Biochemist: The target is the bacterial mRNA interferase RelE/StbE: MRQINYSRDALKTLVGLPANTATRIRAKIAQYAAAPKAQTNNVKALQGSKGYFRLRVGDWRVIFRDDGTVILIVKVAARGSAYD

The starting minibinder is: ELDEANFSVVVDRRTGRAEVLFRPDEPPLDLTPAEVRALAERLGFSFRPLREGPDRVEFEVILQ

All structures and outcomes here are computed, not measured.

What does the binder mutation L39F do?

Structural biologist: Leu39, in the binder's helix, rests against target Leu11 and Val15. The variant scores far below the start and has no reliable placement on the target. The ring is probably too bulky for a space that suits leucine.

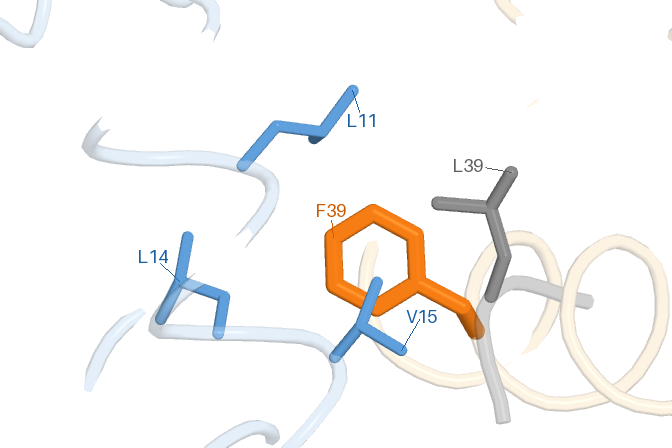
L39F, with the old side chain gray, the new one orange, and target Leu11, Leu14 and Val15 blue. Here and below, any dashes link polar atoms that lie close in one sampled model; the description keeps to bonds found in a majority of the models.

Biochemist: What about N6M?

Structural biologist: Binder loop residue Asn6 touches target Asn5 and hydrogen-bonds to the backbone of target Tyr6. Methionine is predicted to be strongly deleterious. No dependable complex emerges, perhaps because methionine cannot replace that hydrogen bond.

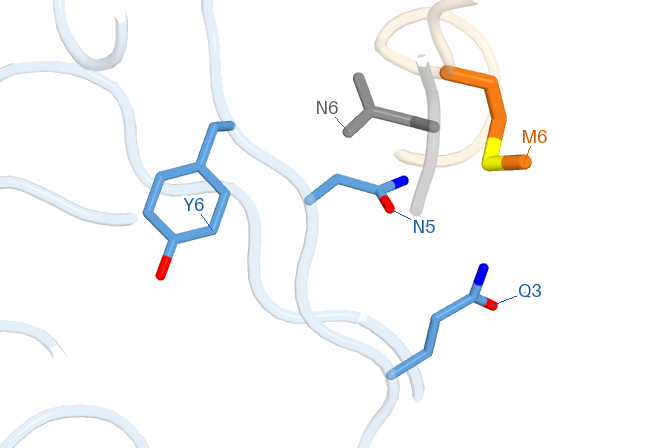
N6M beside target Gln3, Asn5 and Tyr6.

Biochemist: And L31D+E35N?

Structural biologist: Binder Leu31, on a strand, grazes target Val15, while the binder's helical Glu35 leans against it. The pair ranks far worse than the start, with an uncertain binding mode. A new charge near valine may be costly, but neither mutation is tested alone.

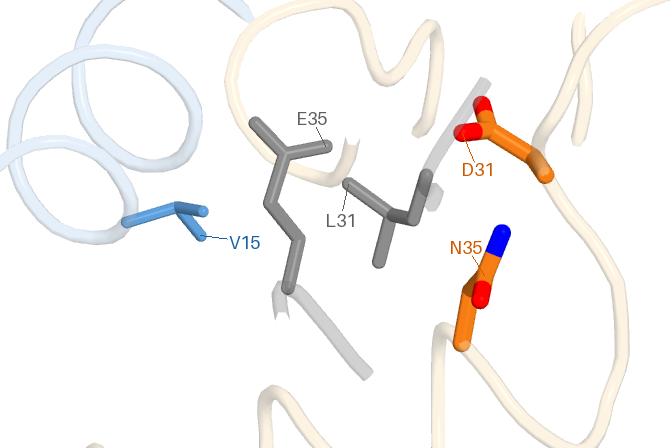
L31D+E35N around target Val15.

Biochemist: How does R42F fare?

Structural biologist: Arg42, in the binder's helix, contacts target Ala19, and its backbone hydrogen-bonds to target Thr23. Phenylalanine is expected to hurt greatly. The binder's position becomes unclear; a rigid, nonpolar ring may fit poorly against the target helix.

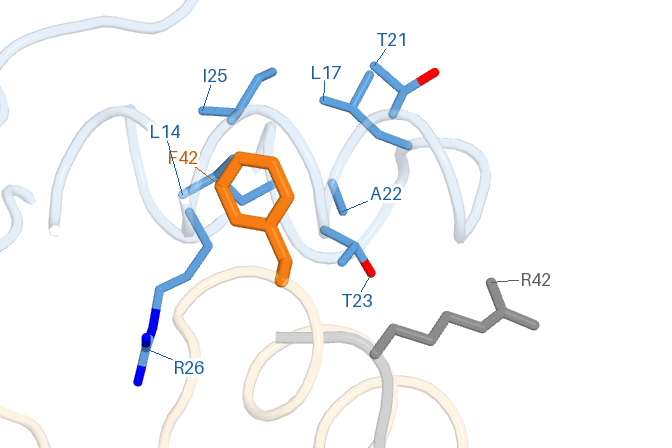
R42F overlaid on the earlier pose, near target Leu14, Ala22, Thr23 and Arg26.

Biochemist: What happens with F7D+L43I+F45Y?

Structural biologist: Binder Phe7 meets target Tyr6 and Leu11, and binder Phe45 meets target Tyr6 and Arg26. Binder Leu43 touches target Leu14 and Ala22, its backbone bonding to Arg26. This trial scores far below the start and yields no trustworthy arrangement. Aspartate on a hydrophobic patch is one suspect among the three.

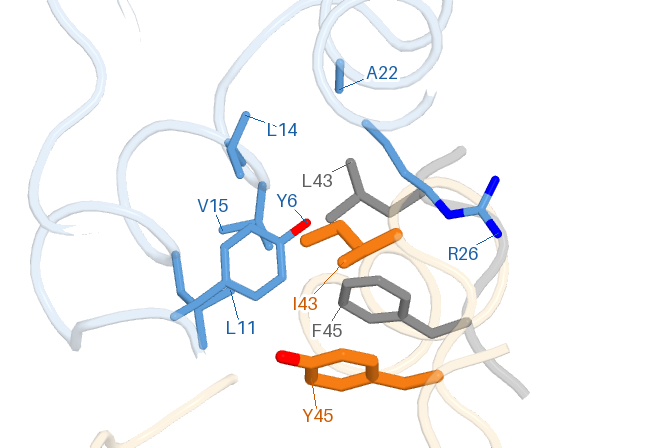
L43I+F45Y with target Tyr6, Leu14, Ala22 and Arg26.

Biochemist: And E4K+F22Y+L29K?

Structural biologist: Binder Glu4 hydrogen-bonds through its backbone to target Gln3. Binder Phe22 covers target Ser7, Arg8 and Leu11, and binder Leu29 lies against target Arg8, Lys12 and Leu11. The combination is predicted to be highly deleterious, leaving the interface unresolved. The new Lys29 might be repelled by those two basic target residues, though its effect isn't isolated.

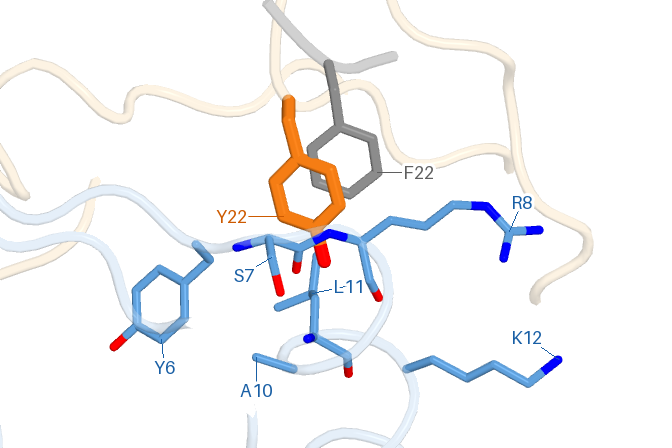
F22Y overlaid on the earlier pose, beside target Ser7, Arg8 and Leu11.

Biochemist: What of F22D+E26L+F45D?

Structural biologist: Besides two of the rings just described, this replaces binder Glu26, a loop residue that touches target Arg8 and hydrogen-bonds to its backbone. It ranks far worse than the start, without a credible docking. Exchanging two aromatic side chains for carboxylates plausibly strips away hydrophobic contact.

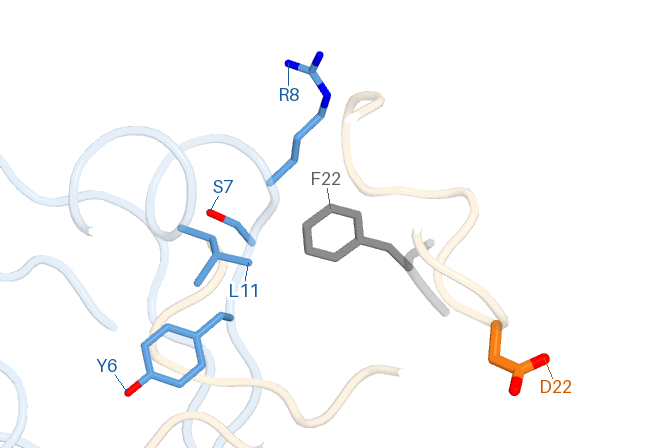
F22D superimposed on the earlier pose, with target Tyr6, Ser7, Arg8 and Leu11.

Biochemist: How about L29G+E35P+R42L?

Structural biologist: These binder residues line the target helix: Leu29 at target Arg8, Leu11 and Lys12, Glu35 at target Val15, and Arg42 at target Ala19 and Thr23. The mutations are expected to hurt badly, and no clear pose results. Glycine removes a side chain and proline can disrupt a helix, but any of the three could contribute.

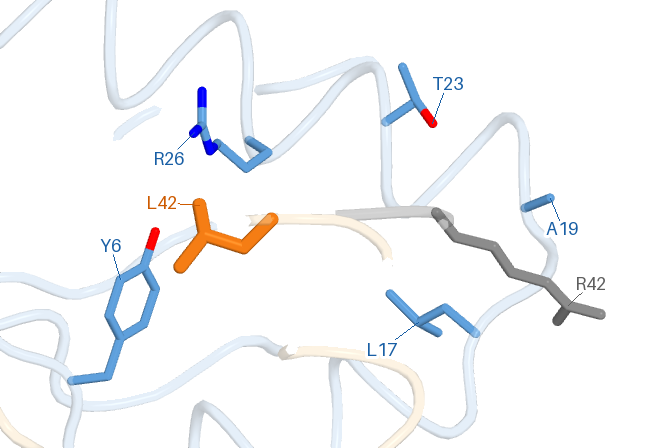
R42L superimposed on the earlier pose, near target Ala19, Thr23 and Arg26.

Biochemist: And E4V+N6E+L43M?

Structural biologist: Binder Glu4 and Asn6 hydrogen-bond to the target strand at Gln3 and Tyr6, while binder Leu43 sits against target Leu14 and Ala22. The variant scores far below the start, which remains the running best. Its placement is unreliable; losing the asparagine may matter, as N6M suggests.

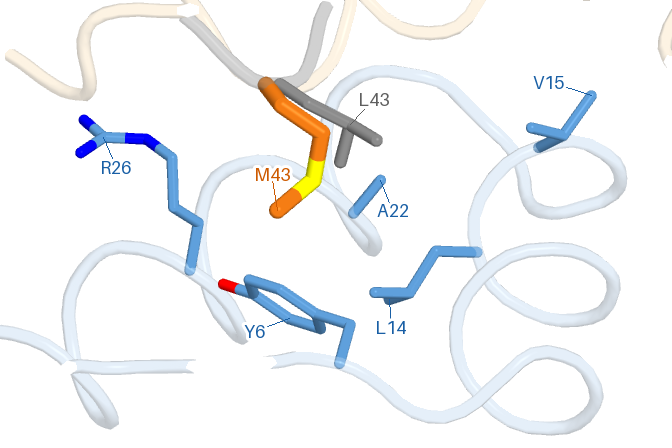
L43M among target Leu14, Val15, Ala22 and Arg26.

Biochemist: What does D3R+E4R do?

Structural biologist: In the binder's N-terminal loop, Asp3 only brushes target Met1, and Glu4 makes that backbone bond to target Gln3. The pair ranks better and becomes the running best. Binder Arg3 now lies against target Met1 and hydrogen-bonds to the backbone of target Arg2, while binder Arg4 keeps the Gln3 bond. This added anchoring may outweigh losses elsewhere: binder Phe22 leaves target Leu11, and binder Glu26 releases target Arg8.

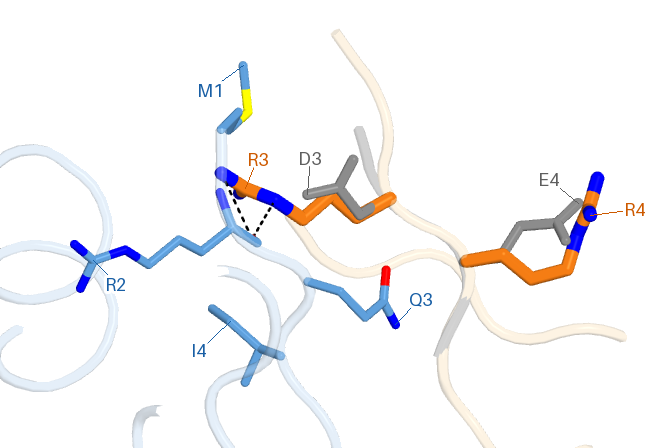
D3R+E4R alongside target Met1, Arg2, Gln3 and Ile4.

Biochemist: On that background, what about F22T+E26W+L63E?

Structural biologist: Binder Phe22 touches target Ser7 and Arg8, binder Glu26 has no stable partner, and binder Leu63, on a strand, contacts target Ile4 and Tyr6. The set is predicted to be strongly deleterious, with no well-defined complex. Losing the ring or placing a charge against isoleucine could each be responsible.

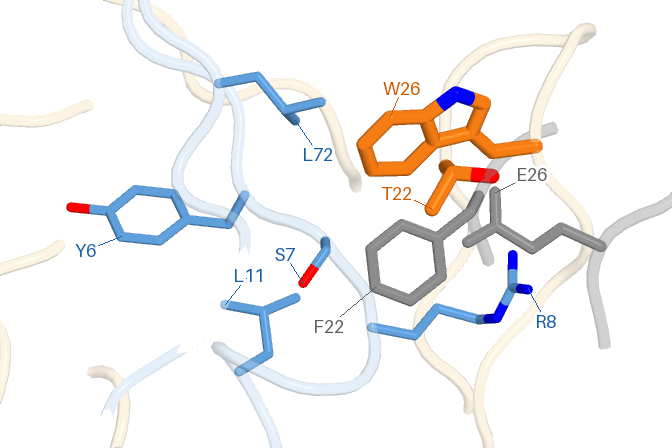
F22T+E26W near target Ser7, Arg8 and Leu11.

Biochemist: And A34E+E35Q+L63F?

Structural biologist: Binder Ala34 makes no lasting contact. Binder Glu35 touches target Val15 and, in this design, forms a salt bridge with target Lys12; binder Leu63 meets target Ile4 and Tyr6. This trial scores above the running best, so all three mutations carry forward. Binder Glu34 remains unengaged, Gln35 retains only target Val15, and Phe63 only target Ile4, while binder Phe22 regains target Leu11. Hydrophobic fit may improve, but the contacts don't clearly explain the gain.

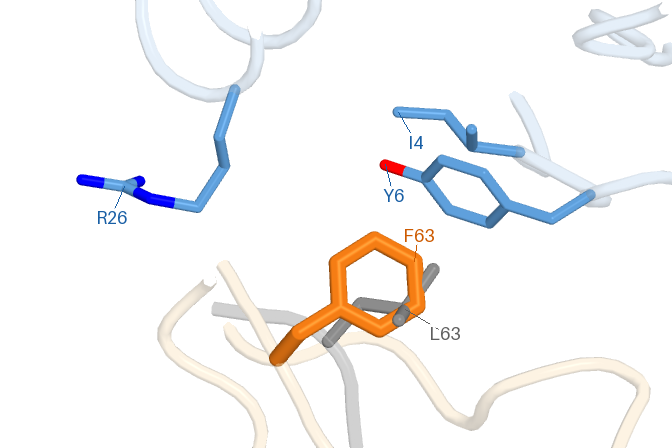
L63F with target Ile4, Tyr6 and Arg26.

Biochemist: What follows from E1D+F7L+F22V?

Structural biologist: Binder Glu1 touches target Met1. Binder Phe7 and Phe22 share target Leu11, the former also reaching target Tyr6 and the latter target Ser7 and Arg8. The variant ranks far worse than the running best. Binder Asp1 disengages, Leu7 merely skims target Leu11, and Val22 keeps only target Ser7 and Arg8. Binder Arg3 also loses its contacts, although binder Leu2 picks up target Arg65, Asp67 and Val70. The smaller side chains probably cover the hydrophobic patch poorly.

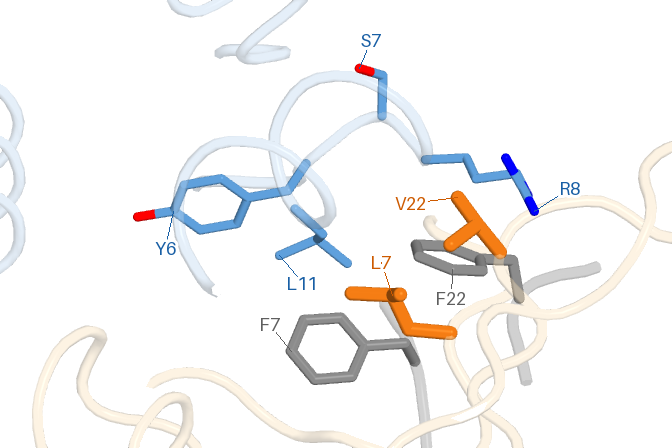
F7L+F22V facing target Tyr6, Ser7, Arg8 and Leu11.

Biochemist: How does L43Q compare?

Structural biologist: Leu43, at the end of the binder's helix, nestles among target Leu14, Val15 and Ala22. Glutamine scores far below it. Only its backbone bond to target Arg26 survives, and the binder shifts, separating its Arg4, Leu29 and Leu39 from target Gln3, Arg8 and Leu11, respectively. A polar amide apparently suits this nonpolar site badly.

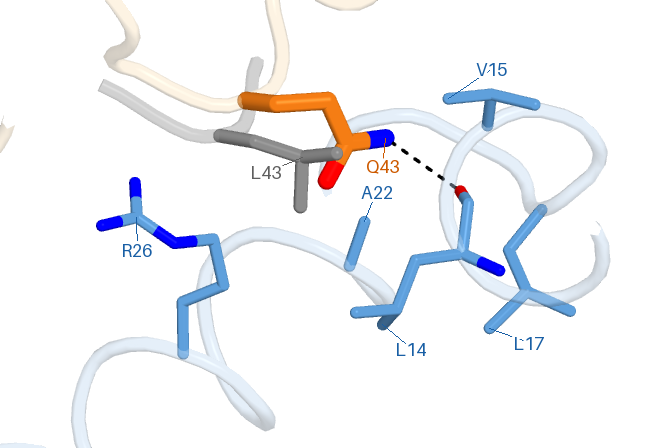
L43Q amid target Leu14, Val15, Ala22 and Arg26.

Biochemist: And R3I+L43F?

Structural biologist: Binder Arg3 touches target Met1 and Ile4 and bonds to the backbone of target Arg2; binder Leu43 fills the site just described. Together the mutations are expected to hurt severely. Binder Ile3 touches only target Gln3. Binder Phe43 contacts target Leu14 and Arg26, keeping the backbone bond but losing target Val15 and Ala22. Either the missing arginine hydrogen bond or the ring's shape could account for it.

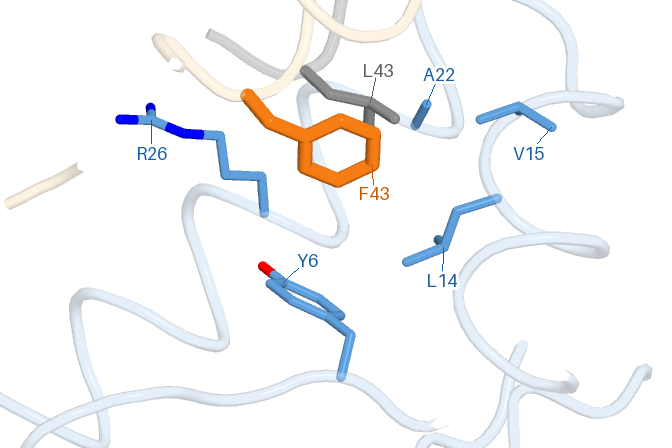
L43F beside target Leu14, Val15, Ala22 and Arg26.

Biochemist: What does N6M do in the present running best?

Structural biologist: Binder Asn6 still touches target Asn5 and bonds to the backbone of target Tyr6. Methionine again ranks far worse. It keeps the Asn5 contact without the hydrogen bond, and binder Arg3 slips off target Met1 and Ile4. That bond may help align the binder's whole N-terminal segment.

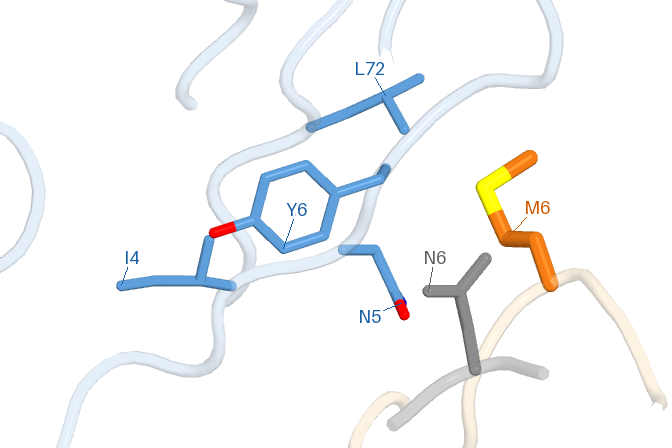
N6M next to target Ile4, Asn5 and Tyr6.

Biochemist: What about R42N?

Structural biologist: Here binder Arg42 touches target Ala19, hydrogen-bonds to the backbone of target Leu17, and bonds through its own backbone to target Thr23. Asparagine is predicted to be beneficial and is kept. It preserves the Ala19 and Thr23 interactions but loses the Leu17 bond, so contacts alone don't explain the result. A compact polar residue may be easier to accommodate than arginine or a hydrophobic one.

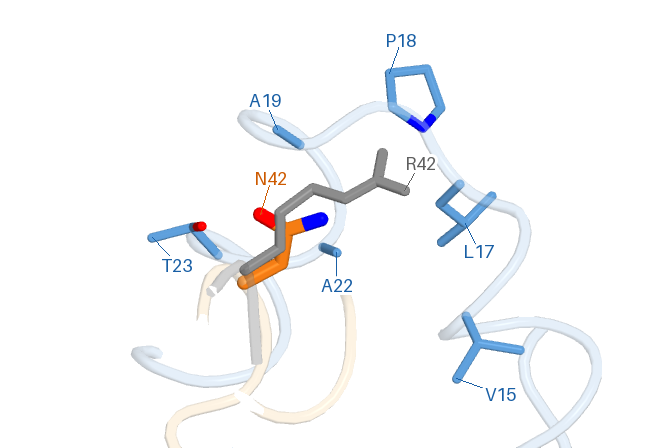
R42N near target Leu17, Ala19 and Thr23.

Biochemist: Which design is best overall?

Structural biologist: The one carrying D3R+E4R+A34E+E35Q+R42N+L63F, which ranks far better than the start and has a confidently predicted interface: ELRRANFSVVVDRRTGRAEVLFRPDEPPLDLTPEQVRALAENLGFSFRPLREGPDRVEFEVIFQ

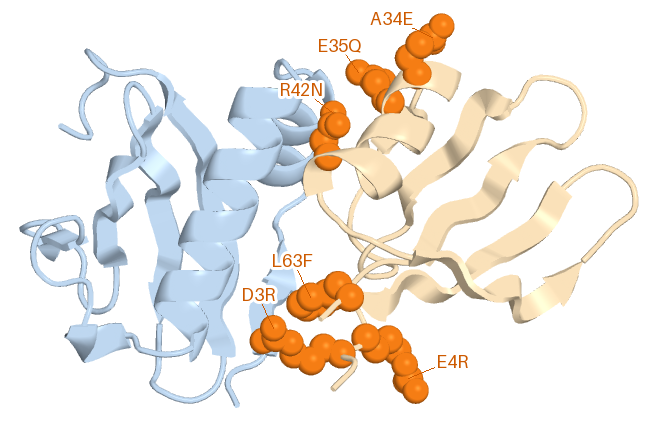
The final complex, with the target pale blue, the binder pale orange, and side chains that differ from the start as orange spheres.

Biochemist: So what does this target want from a binder?

Structural biologist: The predictions favor hydrogen bonds along the target's N-terminal segment and closely fitted hydrophobic contact on the following helix. For the first, keep binder Asn6, whose side chain reaches the target backbone, and the Arg3 and Arg4 pair, the latter bonding through its own backbone.

For the second, they favor leucine at binder positions 39 and 43, against target Leu11, Leu14, Val15 and Ala22. Binder Phe7, Val20, Phe22 and Leu29 also surround target Leu11, while binder Phe45 and Phe63 cover target Tyr6 and Ile4, and binder Gln35 meets target Val15. These preferences are less certain, since Val20 is never varied and the others change only in combinations. The backbone of binder Pro27 and Pro28 holds target Arg8, and binder position 42 does best with a small polar asparagine.

Avoid phenylalanine at binder positions 39 and 42, glutamine at 43 and methionine at 6. Combinations that shrink the interface phenylalanines or put charges at hydrophobic contacts are also expected to weaken binding.